Interviewer: The target is the Fibulin C-terminal Ig-like domain-containing protein from Teleostei: MSEVSRPQISRTDTVRCVKSCLPHNISCILDPVHSISHTVISLPTFREERVLEEIVFLRAVPPSPALTQETDIIFEILDGNIQGAFDIIKRTEHGMIVGVVRQVKPITGPKSTVLRLAMNYMVSGVVSHRNIVNVHVIVSEFWF

The starting minibinder is: GDDELDDQINYYAQSEARLLVMRLRLMAALERFEEDEDVSDEELEELAELFIKIFKKVLKKIGDNPKYKKVRKAIKKDIKTLEKMLKELRKQ

Here is the predicted structure of the unmutated complex.
């Protein structure tokens, strides 16, 4: 929810690439990364010090039939967290795990970053599959 | 080569959890290759033989150690699945 007028946050369609290994490439097959996706969001500059804005929702679709809705997911911010302005929390929506990326500090535009995120599907404390999500964040100089 | 494969097996055999993940990734990949029109039956046969080789090396490495009981049971079942698949592929 934003206190400024719309649209301060916008998003384009996500491009997603799923890993395809050649049959004999065991190193590729055993690499935990399953997919890499990219999306673009635009954020306004907020003038207030206290900002809490939910900007991206990572909805878990099990990458393998062997994984279930009960499979735990650990969300991480791998890189691009300028000024520590973002965090990620885990929520359950309609029985599905959702990662919620939040802006928790103001950022003054114009500025951009690639917020690199991981959705780590956990089996017995080990990452079974990893989906990499690159959120290209563009912070506008203007307020709305 | 066999040396690279042995290194992978050694890494995963360090814990039951690692071996469970290894088998999950291998068997999930096989299922995907079975559905892929670009993967020939000859390639599937070779892959199944390779996976049986890997799993047998794992079983030899972990032996009867009770620490690995769960994954040993799962791997033995996977080998049976792979052997059944080979039998079907060889029938043509």
């Amino acid at each position: 929810m934003s206190e400024v007028s719309r649209p301060q946050i916008s998003r384009t369609d996500t491009v997603r690439c799923v890993k395809s290994c050649l049959p004999h490439n065991i190193s590729c097959i055993l690499d935990p990364v399953h997919s890499i996706s990219h999306t673009v969001i635009s954020l306004p500059t907020f003038r207030e010090e206290r900002v809490l804005e939910e900007i991206v929702f990572l909805r878990a679709v099990p990458p393998s039939p062997a994984l279930t809705q009960e499979t735990d997911i650990i969300f991480e911010i791998l890189d691009g967290n300028i000024q520590g302005a973002f965090d990620i929390i885990k929520r359950t929506e309609h029985g599905m795990i959702v990662g919620v990326v939040r802006q928790v500090k103001p950022i003054t535009g114009p500025k951009s970053t690639v917020l690199r995120l991981a959705m780590n599907y956990m089996v017995s404390g080990v990452v079974s599959h990893r989906n990499i999500v690159n959120v290209h964040v563009i912070v506008s100089e203007f307020w709305f | 080569g066999d040396d690279e494969l042995d290194d992978q097996i050694n890494y995963y055999a360090q814990s039951e959890a690692r071996l469970l993940v290894m088998r999950l990734r291998l068997m999930a990949a096989l299922e995907r290759f079975e559905e892929d029109e670009d993967v020939s039956d000859e390639e599937l046969e070779e892959l199944a033989e390779l996976f049986i080789k890997i799993f047998k090396k794992v079983l030899k490495k972990i032996g009867d150690n009770p620490k690995y009981k769960k994954v040993r049971k799962a791997i033995k079942k996977d080998i049976k699945t792979l052997e059944k698949m080979l039998k079907e592929l060889r029938k043509q």

Designer: All structures and changes in binding here are computed, not measured.

Interviewer: The first mutant is V39T+L47F. Binder Val39 rests against target Pro23, which Leu47 only grazes. True or false: this is predicted to cost some binding.

Designer: True, binding is predicted to fall. Phe47 settles against Pro23, but Thr39 loses its hold there. The bulky ring may be a poor exchange for valine's nonpolar contact. The starting design remains the baseline.

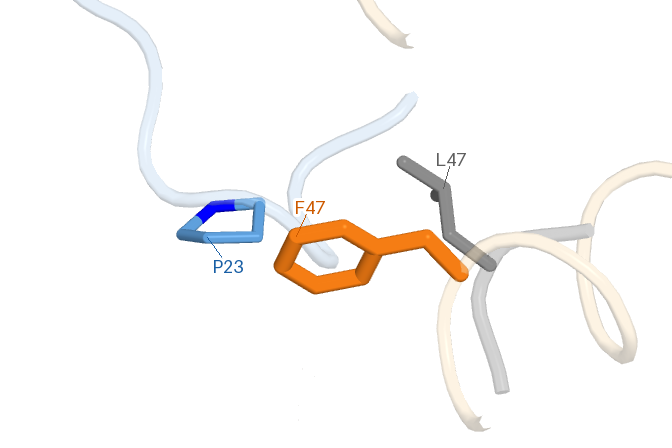
L47F beside target Pro23, with the old side chain gray, the new one orange and target residues blue. Only one of the repeated predictions is pictured each time, with dashes for its possible hydrogen bonds; the text counts only contacts that most of the models share.

Interviewer: In R25E+F33L, Arg25 hydrogen-bonds to the backbone of target Leu30, Val127 and Ser128 and lies against Leu30 and Pro32. Phe33 covers target Cys21, Leu22, Pro23 and Ile29. What is the expected outcome?

Designer: Predicted binding is probably diminished. Glu25 bonds to target Ser128 and His129 instead, and Leu33 keeps only Pro23. Glutamate cannot donate hydrogen bonds to backbone carbonyls as arginine can, and leucine covers less surface, so either could be responsible.

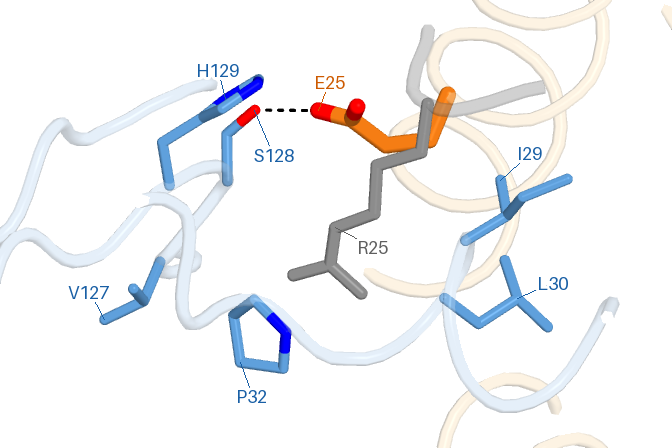
R25E with target Leu30, Pro32, Val127, Ser128 and His129.

Interviewer: Y12H+F33Y changes that phenylalanine along with Tyr12, which touches target Leu30 and bonds to its backbone. How does it compare with the baseline?

Designer: It probably matches it, so the baseline stays. His12 keeps the Leu30 contact without the bond. Tyr33 holds target Pro23 and Ile29 and bonds to Cys21's backbone. Similar rings may be tolerated, or a gain may offset a loss.

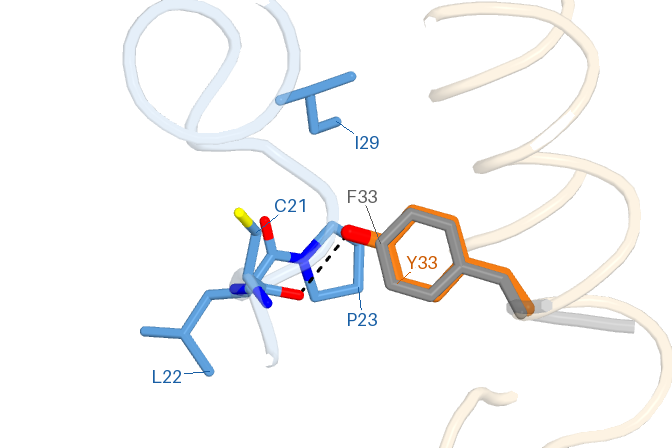
F33Y with target Cys21, Leu22, Pro23 and Ile29.

Interviewer: For L47R+F51L, Leu47 brushes target Pro23, and Phe51 brushes target Ile26 and Ile29. Say whether it raises predicted binding.

Designer: It doesn't; predicted binding drops sharply. Arg47 bonds to Pro23's backbone, but Leu51 has no lasting contact. Binder Phe33 also loses Ile29, and Val39 loses Pro23. A new hydrogen bond apparently cannot repay disturbed nonpolar packing.

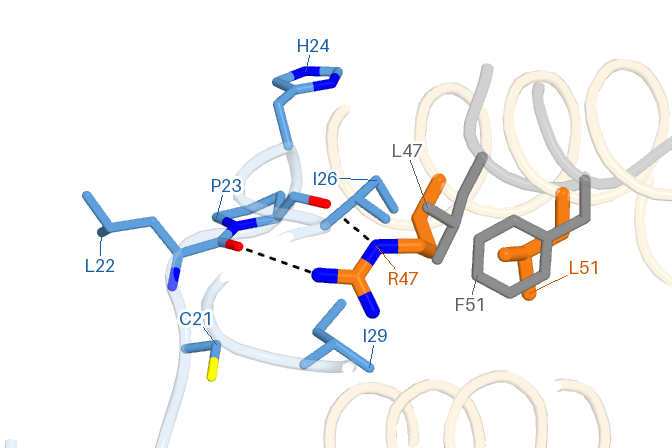
L47R+F51L near target Pro23, Ile26 and Ile29.

Interviewer: L47A+V58A changes Leu47, at the edge of target Pro23, and Val58, which has no regular target contact. Would it be expected to raise or lower predicted binding?

Designer: Raise it, most likely, and this becomes the baseline. Neither alanine adds a contact, but binder Phe51 now meets target Ile26 and Ile29, and Ile54 meets Ile26, while Phe33 loses Cys21. Smaller side chains may let the third helix settle closer.

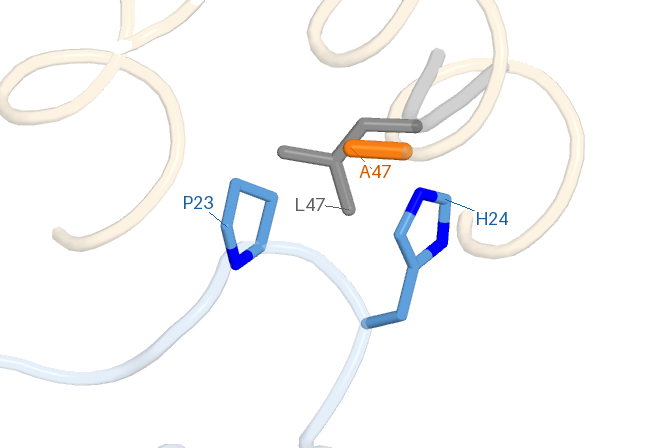
L47A near target Pro23 and His24.

Interviewer: Consider L5I+Y12P+R18Y+F33W. Leu5 skims target Ile26, Tyr12 binds Leu30, Arg18 skims Val126, and Phe33 lies on Pro23 and Ile29. Is this expected to make the binder less effective?

Designer: Yes, far less in the prediction, which finds no reliable placement on the target. Proline may disrupt the first helix and tryptophan may crowd its site, but the substitutions cannot be judged separately.

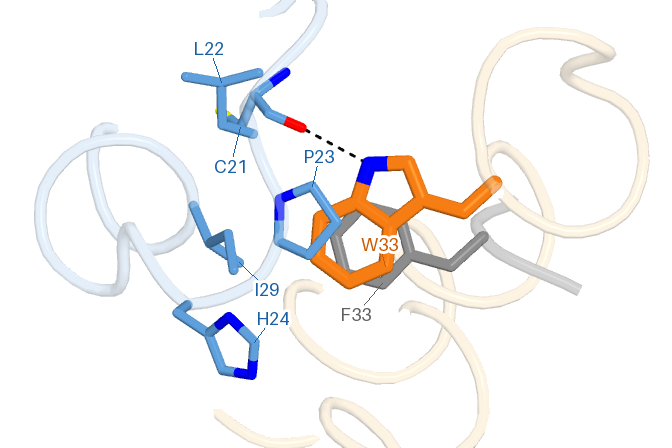
F33W with target Cys21, Leu22, Pro23, His24 and Ile29.

Interviewer: In V21Y+R25L+L26Y+A28Q, Val21 sits against target Val123, Val126 and Ser128, Arg25 makes its backbone bonds, Leu26 touches target Leu30, and Ala28 grazes target Ser64. True or false: modelled binding suffers.

Designer: True, the predicted loss is large, and the bound arrangement is uncertain. Leucine cannot make arginine's hydrogen bonds, and the larger side chains plausibly overfill the second helix's binding face.

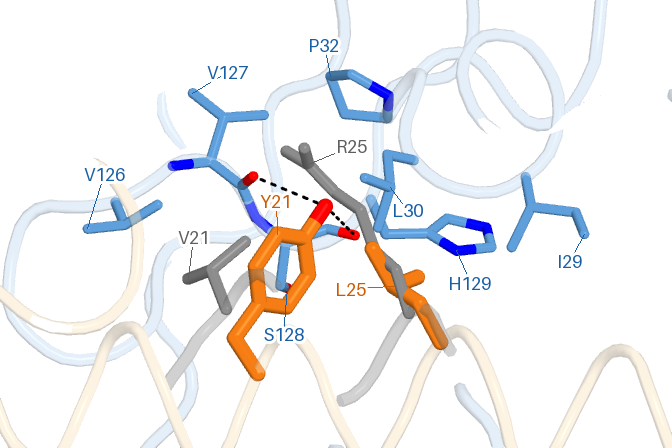
V21Y+R25L with target Leu30, Pro32, Val126, Val127 and Ser128.

Interviewer: For Q8V+R18L, Gln8 lightly touches target Ile26, Ser27 and Leu30, and Arg18 lightly touches Val126. What should we expect?

Designer: Predicted binding probably improves, and both are carried forward. Val8 only brushes Leu30, and Leu18 only brushes Val126. Binder Glu31 gains target Pro65 and Arg32 gains target His34, while Tyr12 loses its hydrogen bond. Nonpolar side chains may suit these greasy edges, though their own contacts explain little.

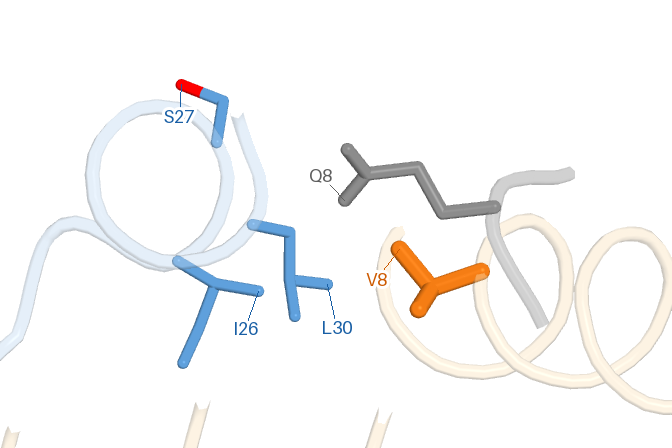
Q8V near target Ile26, Ser27 and Leu30.

Interviewer: R25M+L50Q replaces Arg25, bonded to the target backbone, and Leu50, which leans on target Ile26. How does it measure up?

Designer: It probably underperforms the baseline. Met25 keeps only target Leu30, while Gln50 still reaches Ile26. Methionine has length but no hydrogen-bond donor in its side chain, and polar glutamine is likely a poorer partner for isoleucine.

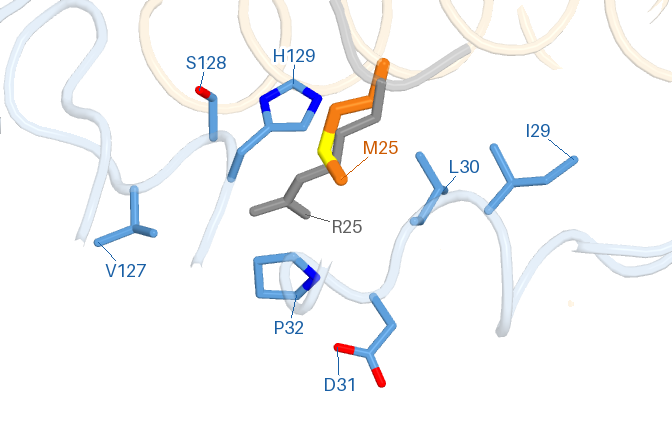
R25M with target Leu30, Pro32, Val127 and Ser128.

Interviewer: Take M22P+R25A+A29L+L50F. Met22 grazes target Leu30, Arg25 bonds to the target backbone, Ala29 sits against target Ile29, and Leu50 against Ile26. Does it raise computed binding?

Designer: It doesn't; predicted binding is much lower, with no dependable docking. Proline could kink the second helix, alanine removes arginine's bonds, and the larger residues may not fit.

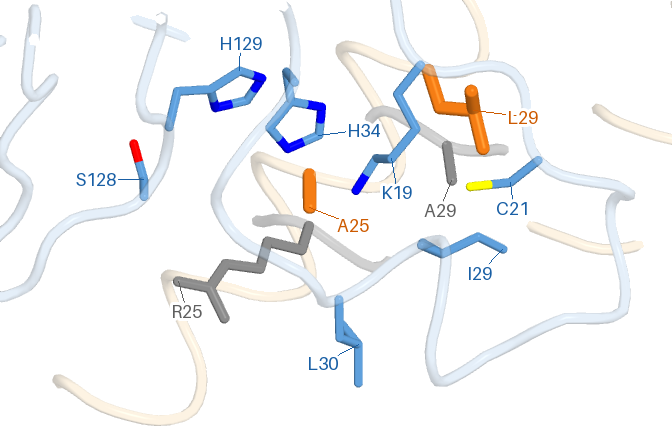
R25A+A29L near target Ile29, Leu30, Ser128 and His129.

Interviewer: In A29G+E31V, binder Ala29 contacts target Ile29, and Glu31 contacts target Pro65. Would binding be expected to rise or fall?

Designer: Neither; it is likely unchanged, and the baseline stands. Gly29 hardly reaches Ile29, Val31 retains Pro65, and binder Phe33 picks up target Leu22. The Pro65 contact seems not to need a charge.

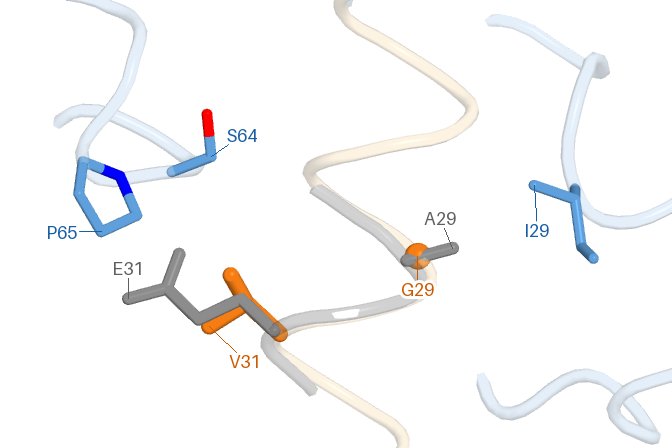
A29G+E31V with target Ile29, Ser64 and Pro65.

Interviewer: Now L20M+L24I+E31Q+E46G. Leu20 skims target Val123 and Ser124, Leu24 rests on Val123, Glu31 on Pro65, and Glu46 currently has no stable target partner. Is the binder predicted to be less effective?

Designer: No, it is predicted to be more effective and becomes the baseline. Ile24 spans target Ala66 and Val123, and binder Leu18 closes on Val126. Gln31 keeps Pro65, Met20 skims Val123, and Gly46 stays clear. Snugger nonpolar packing may explain the gain, but no substitution earns sole credit.

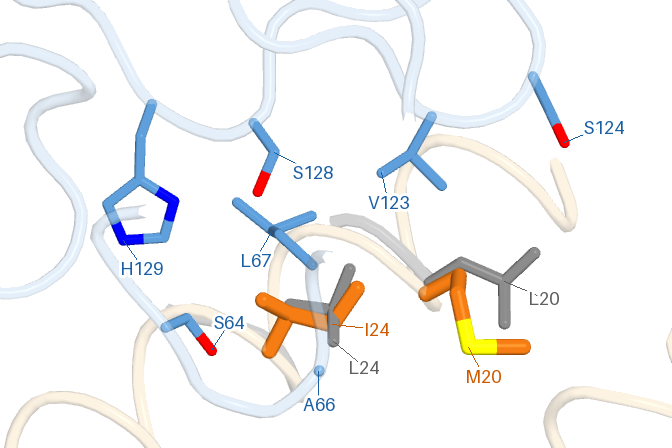
L24I+L20M with target Ala66, Val123 and Ser124.

Interviewer: For Y12H+A17V, Tyr12 lies on target Leu30, and Ala17 grazes Val123, Ser124 and Val126. True or false: some predicted binding is lost.

Designer: True, according to the prediction. Val17 presses on Ser124 and Val126, while His12 hardly reaches Leu30. Y12H appeared earlier in a neutral mutant, so crowding by valine is a suspect, but the baseline has changed since then.

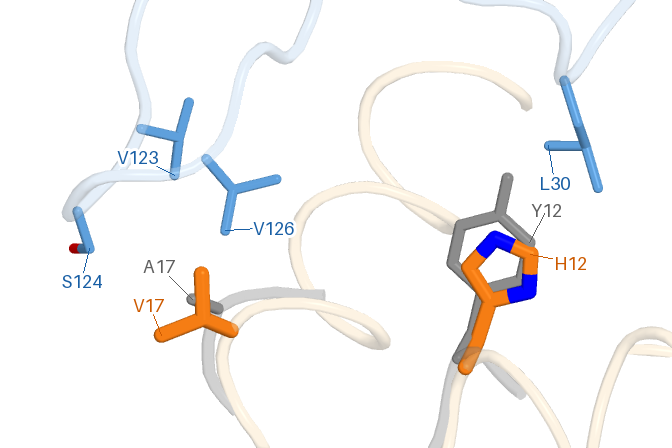
Y12H+A17V with target Leu30, Val123, Ser124 and Val126.

Interviewer: In R32M+I54T, Arg32 lies against target His34, and Ile54 against target Ile26. What is the likely result?

Designer: Predicted binding is probably unchanged, so neither is kept. Met32 merely brushes target Val18, Lys19 and His34. Thr54 loosens on Ile26 and binder Phe51 loses it, but binder Leu26 picks it up, perhaps compensating.

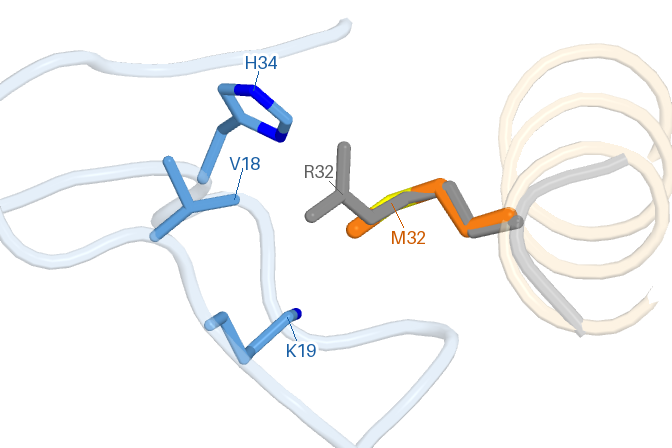
R32M near target Val18, Lys19 and His34.

Interviewer: With M22V+F33L, Met22 here contacts target Leu30, and Phe33 bridges target Pro23 and Ile29. How does it fare against the baseline?

Designer: It probably falls short. Val22 keeps Leu30, but Leu33 holds only Pro23, which binder Val39 loses. Both mutants with Leu33 give up Ile29, suggesting that leucine is too small to span this patch.

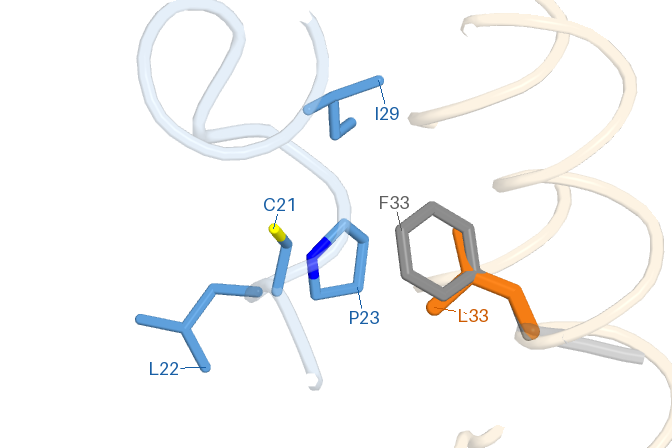
F33L with target Cys21, Leu22, Pro23 and Ile29.

Interviewer: In Q31R+R32A+F33W+F51R, Gln31 touches target Pro65, Arg32 touches His34, Phe33 covers Pro23 and Ile29, and Phe51 covers Ile26 and Ile29. Say whether predicted binding improves.

Designer: It doesn't; the modelled drop is large. Trp33 adds target Cys21 and Leu22 and bonds to Cys21's backbone. However, Arg31 loosens on Pro65, Ala32 loses contact, and Arg51 only skims Pro23 and Ile29. Putting a charge where a ring covered isoleucines is plausibly costly.

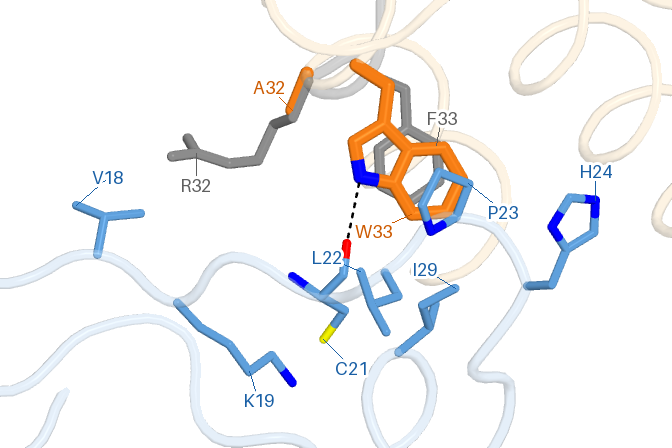
F33W+R32A near target Lys19, Cys21, Leu22, Pro23 and Ile29.

Interviewer: A17Y+R25T changes Ala17, close to target Val123, Ser124 and Val126, and Arg25, bonded to the backbone of target Leu30, Val127 and Ser128. Would it raise or lower predicted binding?

Designer: Lower it greatly, most likely. The binder shifts, its Val21 leaving target Val123 and its Gln31 leaving Pro65. Tyr17 finds no lasting partner, and Thr25 touches target Ile29 and Leu30 without the bonds. Threonine is probably too short, and tyrosine may be too bulky.

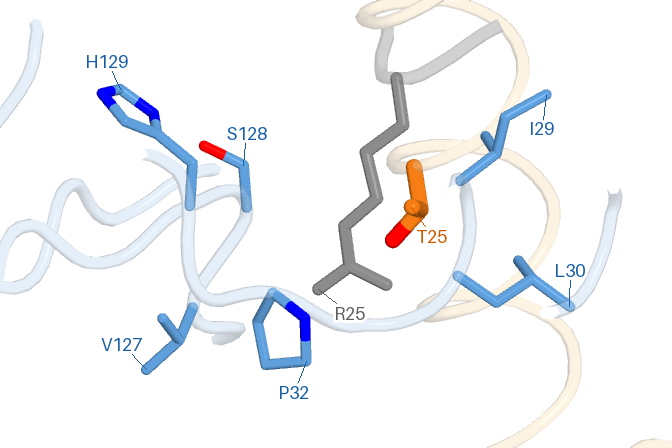
R25T with target Ile29, Leu30, Pro32, Val127 and Ser128.

Interviewer: Which design comes out best overall?

Designer: The one carrying Q8V+R18L+L20M+L24I+E31Q+E46G+L47A+V58A, predicted to bind far better than the start, with a confidently modelled interface: GDDELDDVINYYAQSEALLMVMRIRLMAALQRFEEDEDVSDEELEGAAELFIKIFKKALKKIGDNPKYKKVRKAIKKDIKTLEKMLKELRKQ

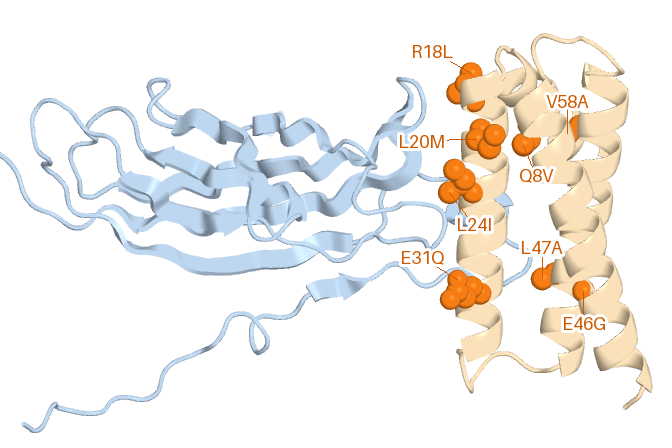
The final complex, with the target pale blue, the binder pale orange and side chains that differ from the start as orange spheres.

Interviewer: What does this target want from a binder?

Designer: The predictions favor a largely nonpolar face around Arg25, which reaches the backbone of target Leu30, Val127 and Ser128. Every mutant replacing it is predicted to bind worse, though each carries other substitutions too.

They favor phenylalanine, or possibly tyrosine, at binder position 33 across target Pro23 and Ile29, with Val39 also on Pro23. Binder Leu50, Phe51 and Ile54 cover target Ile26, while Tyr12, Met22 and Leu26 surround target Leu30. Aliphatic Leu18, Val21 and Ile24 suit the target's Val123 and Val126 patch. Small residues appear preferable at binder positions 17, 29 and 47, whereas 31, 32 and 54 seem more tolerant.

The predictions argue against prolines within helices, extra bulk at close contacts, replacing Phe51, and trading nonpolar packing for a new hydrogen bond.